Student: A glutamate sits on a helix of this target, an ABM domain-containing protein from Streptomycetaceae, with a nanobody's loops gathered around it.

The target: MIGVLVTFTQNEKFDRSTLAGIASELRGPFEGMAGLRFKSFMLDEDGVQARNFYVWDDEEKGRSFFTKELVDKVTGVYGVPPTIEYLDIVGFVDNSGT

The starting nanobody, numbered sequentially along its chain: QLQLQESGPGLVKPSETLSLTCTVSGGSTSTILYRWGWIRQPPGKGLEWIGHIHFLGITKYNPSLENRVTISVDTSKNQFSLKLSSVTAADTAVYYCARGRSEDRDYGAFDYRGQGTLVTVSS

Predicted complex (target, then binder):
Amino acid sequence: MIGVLVTFTQNEKFDRSTLAGIASELRGPFEGMAGLRFKSFMLDEDGVQARNFYVWDDEEKGRSFFTKELVDKVTGVYGVPPTIEYLDIVGFVDNSGT
Amino acid sequence: QLQLQESGPGLVKPSETLSLTCTVSGGSTSTILYRWGWIRQPPGKGLEWIGHIHFLGITKYNPSLENRVTISVDTSKNQFSLKLSSVTAADTAVYYCARGRSEDRDYGAFDYRGQGTLVTVSS
């Protein structure tokens, strides 16, 4: 199980409704995706970082998903290139089923 | 004005691969708002959803066809394509390319489609 944190940083605050719109439009493609357990679209408290966190059950898929082509496409969507952090998930608690 | 135009061979031999291209004009495939898909209508039957592709390259396929279907998008040419392998007479249909909303939970719902192209599978 691997976590992937994708961060878009800009000098100005992201418009919250614009990011919510992106999240809404990207819900469909990611819903039901095999090997992906969770994806969260997040905005930091200062409003200058859009941070998307992925939790992958399929670690190989999680590491290979972020191709150069995908990064170029999301750079166009957010207006800035992302940074990508790969995080080994050493423990996971899931209360969504309770 | 958005226009979708199917192109490709109208006759395909059994066991071969059906290959169609949709050219998008009056709009762009380089957007998260829409997904680009294929539907077909066999003679005397209803519309059947084949699948779609999103700008990020993420695909969804009809489970009954998914072993034989590949959908791709070429944003540089503003085109998307269908390949359906190992065709039989049952694959004879009018094929339509179509656009739908990315957020729509009904995968078979489209808001624009092309005029359609008849593909006949025959020896």

How are its mutants judged?

Tutor: Each is compared with the parent, the best design so far. All structures and binding changes are computed, and none is confirmed by measurement.

Student: Does Ile58→Asp in CDR2 make a better or a worse binder?

Tutor: A far worse one is predicted. Ile58 rests against the target's Pro29, Phe30, Met33 and Phe65, whereas the mutant finds no reliable pose. Burying a charge in that nonpolar patch is probably costly.

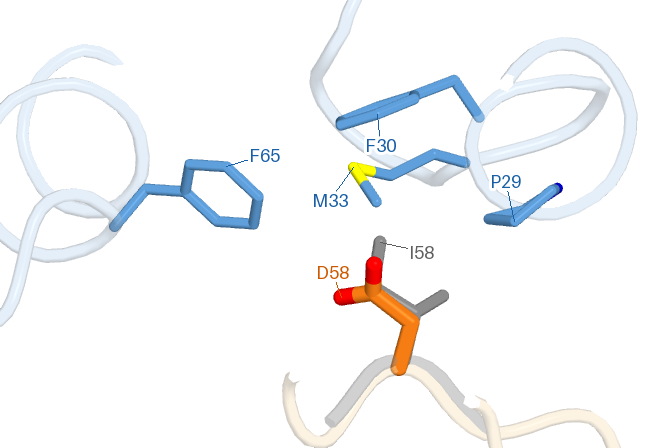
Ile58→Asp overlaid on the parent's pose, with the old side chain gray, the new one orange, and target Pro29, Phe30, Met33 and Phe65 blue. The close-ups each come from a single predicted structure, whose polar contacts are dashed; the text goes by what most predictions agree on, which may be fewer bonds.

Student: Does Arg101→Gly in CDR3 reduce affinity?

Tutor: Yes, predicted affinity falls. The salt bridge to target Glu25 disappears, and glycine makes no lasting contact. Binder Ser102 gains hydrogen bonds to Glu25, but the loop loses contacts with target Arg27, perhaps through added flexibility.

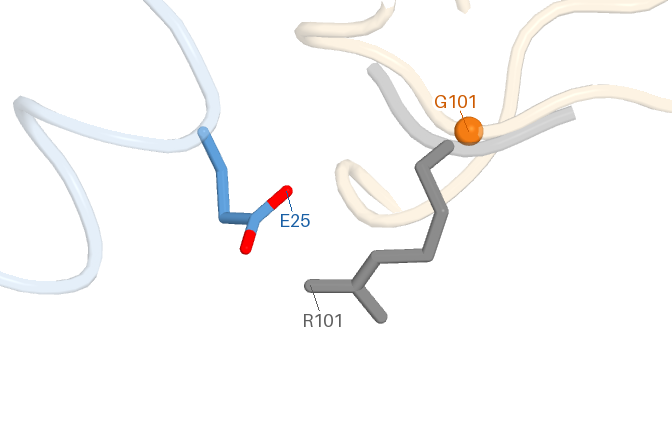
Arg101→Gly beside target Glu25.

Student: Will Leu56→Lys in CDR2 engage the target more strongly?

Tutor: No, far less strongly in the model. Leucine touches the target's Leu26 and Leu70, and with lysine the docking becomes uncertain. Those greasy neighbours likely offer a charge little compensation for shedding water.

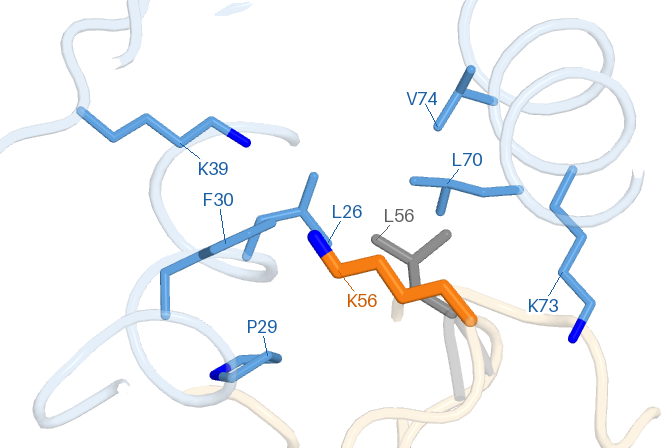
Leu56→Lys overlaid on the parent's pose, near target Leu26, Phe30, Leu70 and Lys73.

Student: Should I prioritize Ile58→Arg?

Tutor: No, predicted binding falls sharply. Isoleucine's fit around target Phe30 gives way to no dependable pose. Both charges fare badly, suggesting a need for nonpolar packing.

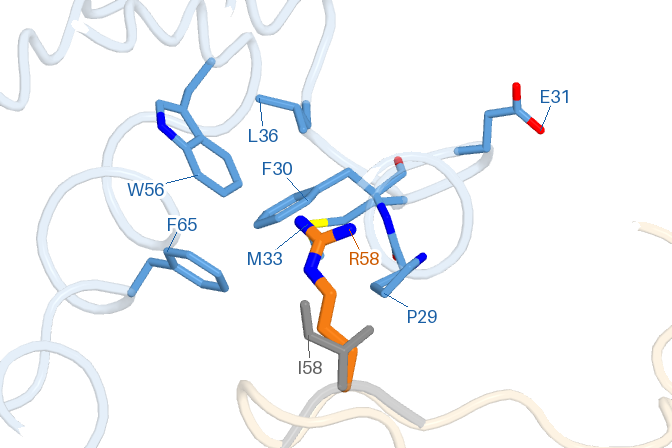
Ile58→Arg overlaid on the parent's pose, near target Pro29, Phe30, Met33 and Phe65.

Student: Does Glu103→Ser in CDR3 weaken or strengthen the grip?

Tutor: It strengthens the predicted grip. Glutamate hydrogen-bonds to target Ser24 but lies near the equally negative Glu25. Serine gives up that bond and keeps the backbone bond to target Arg27, while binder Ser102 gains hydrogen bonds to Glu25. Relief of repulsion is the likely benefit. This mutant becomes the parent.

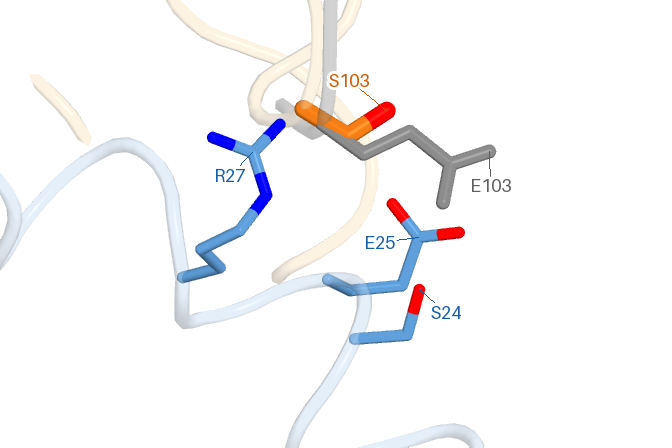
Glu103→Ser beside target Ser24, Glu25 and Arg27.

Student: Is the binder better or worse with Ile32→Val in CDR1?

Tutor: Much worse, by prediction. Valine keeps isoleucine's contacts with target Glu25, Leu26 and Val77 but misses Ile22, and binder Ser102 loses its bonds to Glu25. These changes may not explain so large a drop.

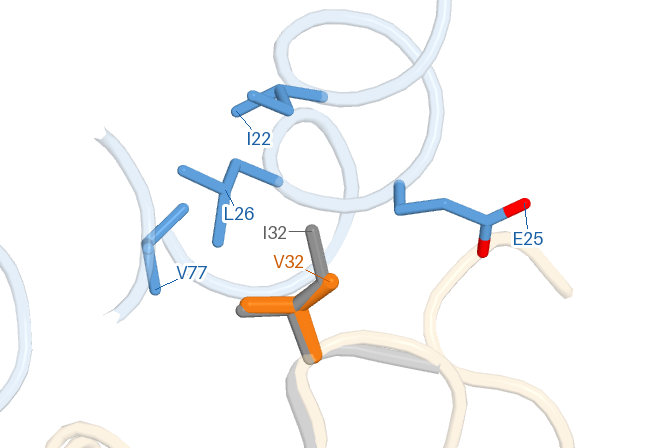
Ile32→Val among target Ile22, Glu25, Leu26 and Val77.

Student: Does Ile58→Val lower affinity?

Tutor: Yes, computed affinity drops steeply, and no convincing pose remains. Valine is nonpolar but one carbon smaller, so filling the patch between target Pro29 and Phe65 seems to matter too.

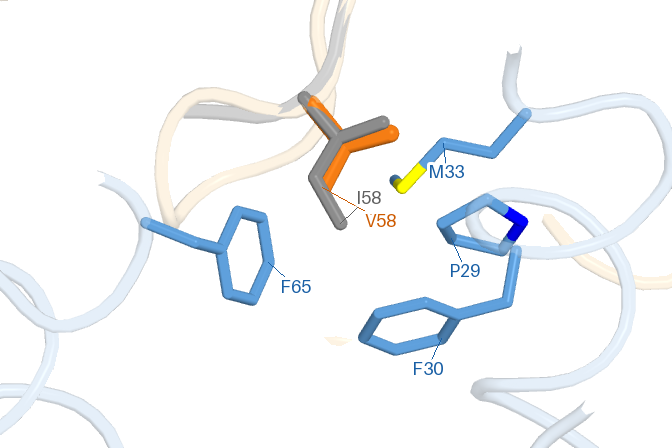
Ile58→Val overlaid on the parent's pose, near target Pro29, Phe30, Met33 and Phe65.

Student: Will Asp104→Gly in CDR3 make the nanobody hold more strongly?

Tutor: No, less strongly, as modelled. Both residues only graze target Arg27, so the contacts leave this unexplained.

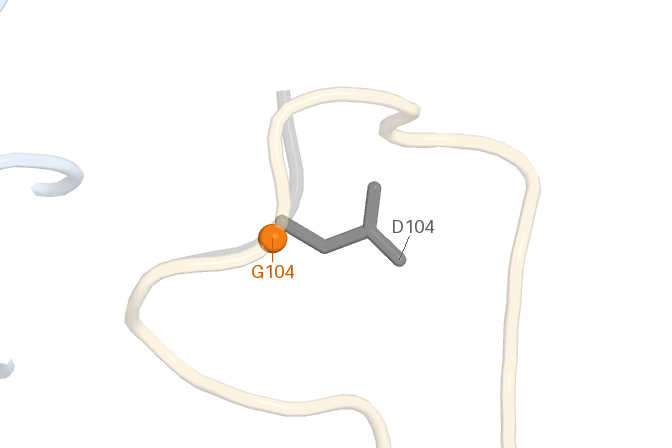
Asp104→Gly, with no target residue close enough to draw.

Student: Does Asp104→Leu deserve priority?

Tutor: No, expected binding falls greatly, and the pose becomes uncertain. Since aspartate hardly meets the target, it may instead support the loop's shape or solvation.

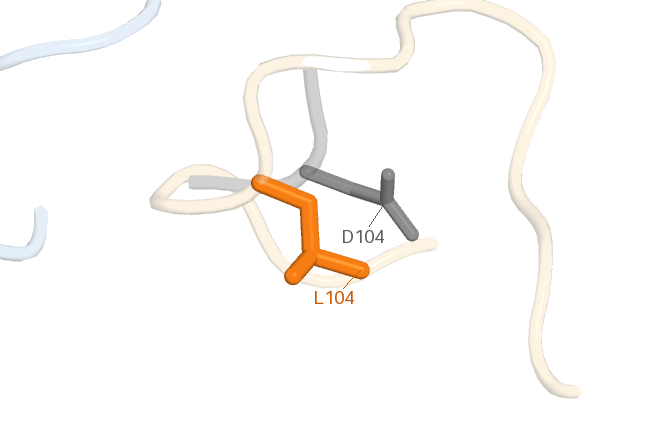
Asp104→Leu, with no target residue near enough to show.

Student: Does Ser103→Tyr loosen or tighten the grip?

Tutor: It loosens the modelled grip severely. Ser103 makes a backbone bond to target Arg27, while the mutant has no trustworthy placement. The ring may be too bulky here.

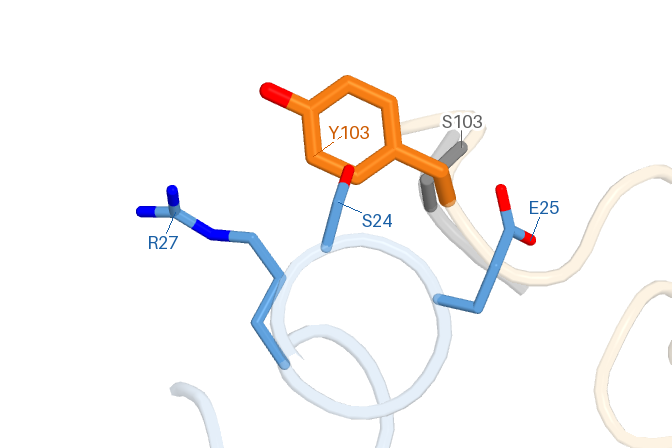
Ser103→Tyr beside target Ser24, Glu25 and Arg27.

Student: Does Ser102→Asp in CDR3 give a better or a worse binder?

Tutor: A far worse one, computationally. Serine's hydrogen bonds to the side chain and backbone of target Glu25 are exchanged for contact with Pro29. Aspartate lacks the hydroxyl donor and probably repels the glutamate.

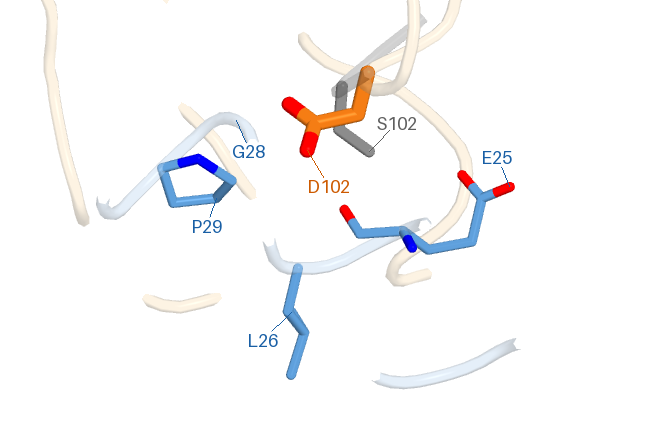
Ser102→Asp near target Glu25, Leu26, Gly28 and Pro29.

Student: Does Ile32→Trp reduce affinity?

Tutor: Yes, a large reduction is predicted. Tryptophan keeps isoleucine's partners and adds target Gly21, but binder Ser102 loses its bonds to Glu25. The bulk may disturb the neighbouring fit.

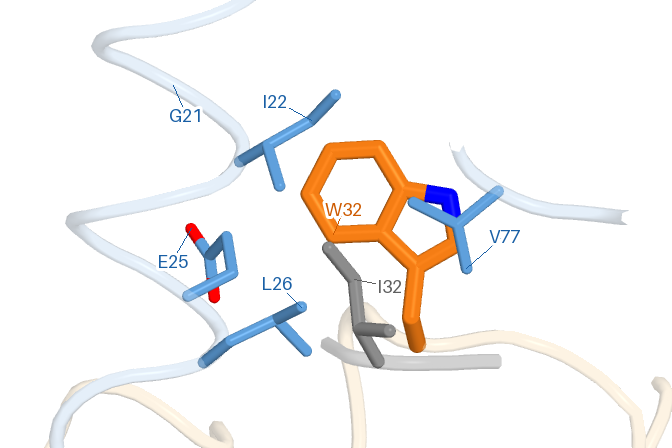
Ile32→Trp among target Gly21, Ile22, Glu25, Leu26 and Val77.

Student: Will Leu33→Gly in CDR1 give stronger engagement?

Tutor: No, far weaker engagement is expected. Leucine leans on target Glu25, which glycine scarcely reaches. CDR2 gains some packing, but other binder residues lose contacts with target Ile22, Glu25 and Arg27, suggesting that leucine braces its neighbours.

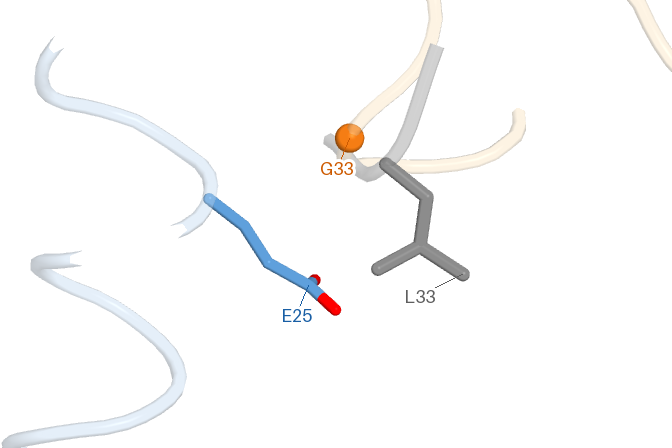
Leu33→Gly beside target Glu25.

Student: Should I prioritize Ile32→Ser?

Tutor: Yes, predicted binding rises. Serine trades isoleucine's packing for a hydrogen bond to target Glu25. Binder His54 now bonds to that glutamate's backbone and touches target Leu26, while binder Phe55 reaches target Val77. These gains apparently outweigh losing the Arg101 salt bridge and Ile58's contacts with target Phe30 and Met33. This mutant, still carrying Ser103, becomes the parent.

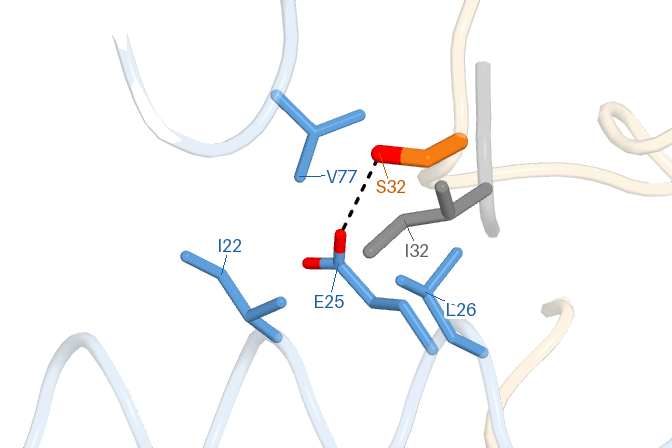
Ile32→Ser among target Ile22, Glu25, Leu26 and Val77.

Student: Does Gly57→Tyr in CDR2 weaken or strengthen the hold?

Tutor: It greatly weakens the computed hold. Tyrosine lies against target Lys73, which glycine only brushes. Binder Ser30 gains a bond to Lys73 and Ile58 regains target Met33, but hydrogen bonds vanish between binder Phe55 and Lys73, and between binder Tyr107 and target Glu31. The loop may need glycine's backbone freedom.

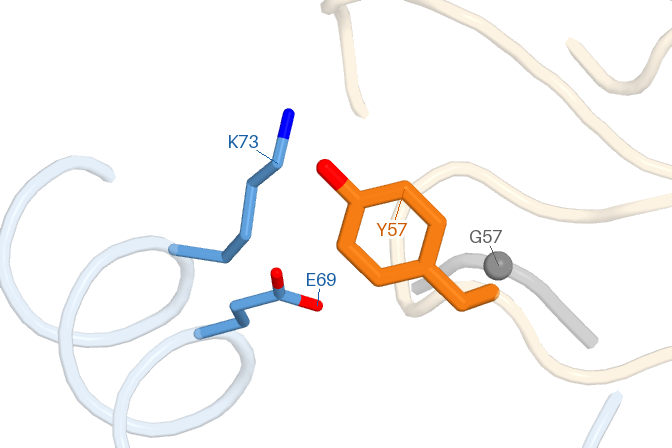
Gly57→Tyr near target Glu69 and Lys73.

Student: Is Ser103→Gly a better or a worse binder?

Tutor: Far worse, the prediction says. In this parent, serine touches target Ser24 and makes the backbone bond to Arg27; glycine yields no settled pose. It may leave CDR3 too mobile.

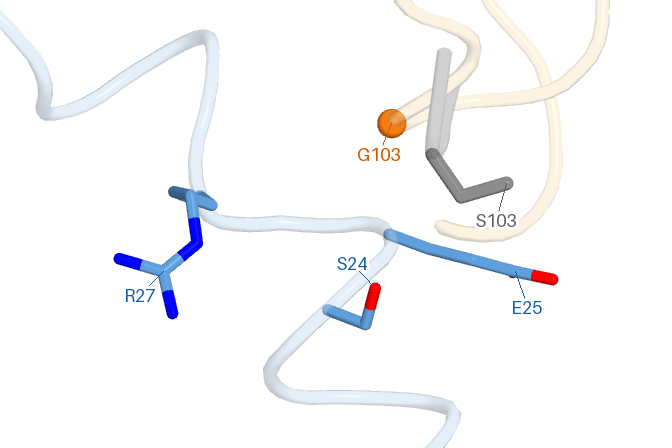
Ser103→Gly beside target Ser24, Glu25 and Arg27.

Student: Does Ser102→Asn cost affinity?

Tutor: Yes, a great deal in the model. Serine now simply rests against target Glu25, and so does asparagine, so the contacts do not explain the loss.

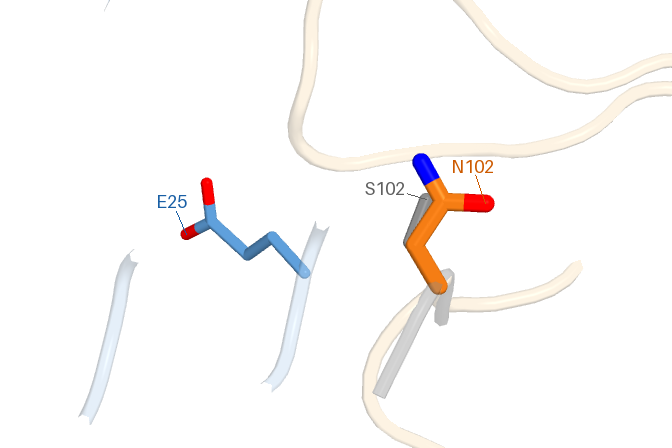
Ser102→Asn beside target Glu25.

Student: Will Ser102→Gln bind more strongly?

Tutor: No, it is predicted to bind far less strongly. Serine's contact with target Glu25 gives way to uncertain docking. Aspartate, asparagine and glutamine are all larger than serine, so space may be tight.

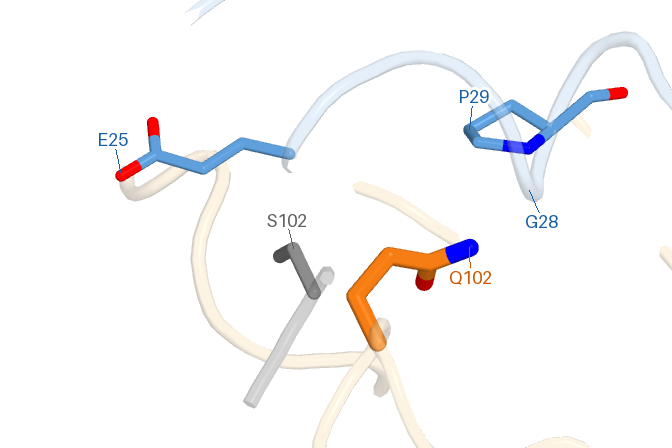
Ser102→Gln near target Glu25, Gly28 and Pro29.

Student: Which design is best overall?

Tutor: Ile32→Ser/Glu103→Ser, with a confidently modelled interface and far better predicted binding than the start.

Its sequence: QLQLQESGPGLVKPSETLSLTCTVSGGSTSTSLYRWGWIRQPPGKGLEWIGHIHFLGITKYNPSLENRVTISVDTSKNQFSLKLSSVTAADTAVYYCARGRSSDRDYGAFDYRGQGTLVTVSS

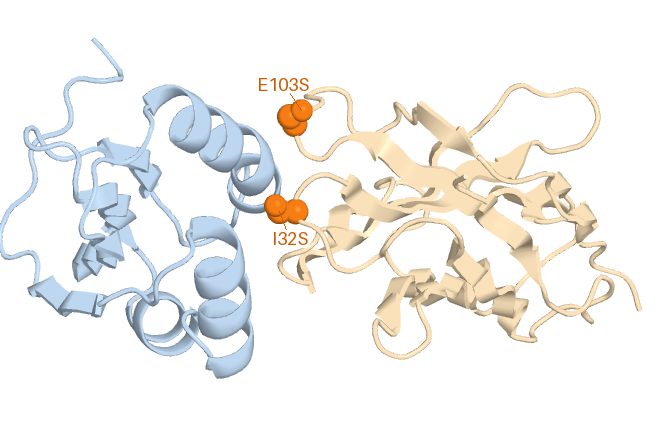
The final complex, with the target pale blue, the binder pale orange, and the Ile32→Ser/Glu103→Ser side chains as orange spheres.

Student: What does this target want from a binder?

Tutor: The predictions favor small hydroxyl side chains around target Glu25: serines at binder positions 32, 102 and 103, with Leu33 kept alongside. They also favor nonpolar CDR2 residues of the right size, with Leu56 against target Leu26 and Phe30, and Ile58 against target Pro29 and Phe65. Binder His54 and Phe55 add packing and hydrogen bonds, while Lys60, Arg105 and Tyr107 meet target Glu31, though no mutant tests these positions.

The predictions disfavor charge at binder positions 56 and 58, a shorter side chain at 58, acids near target Glu25, and added bulk at 32, 57, 102 or 103. They also disfavor glycine at 33, 101 or 103, and favor keeping Asp104 even though it hardly touches the target.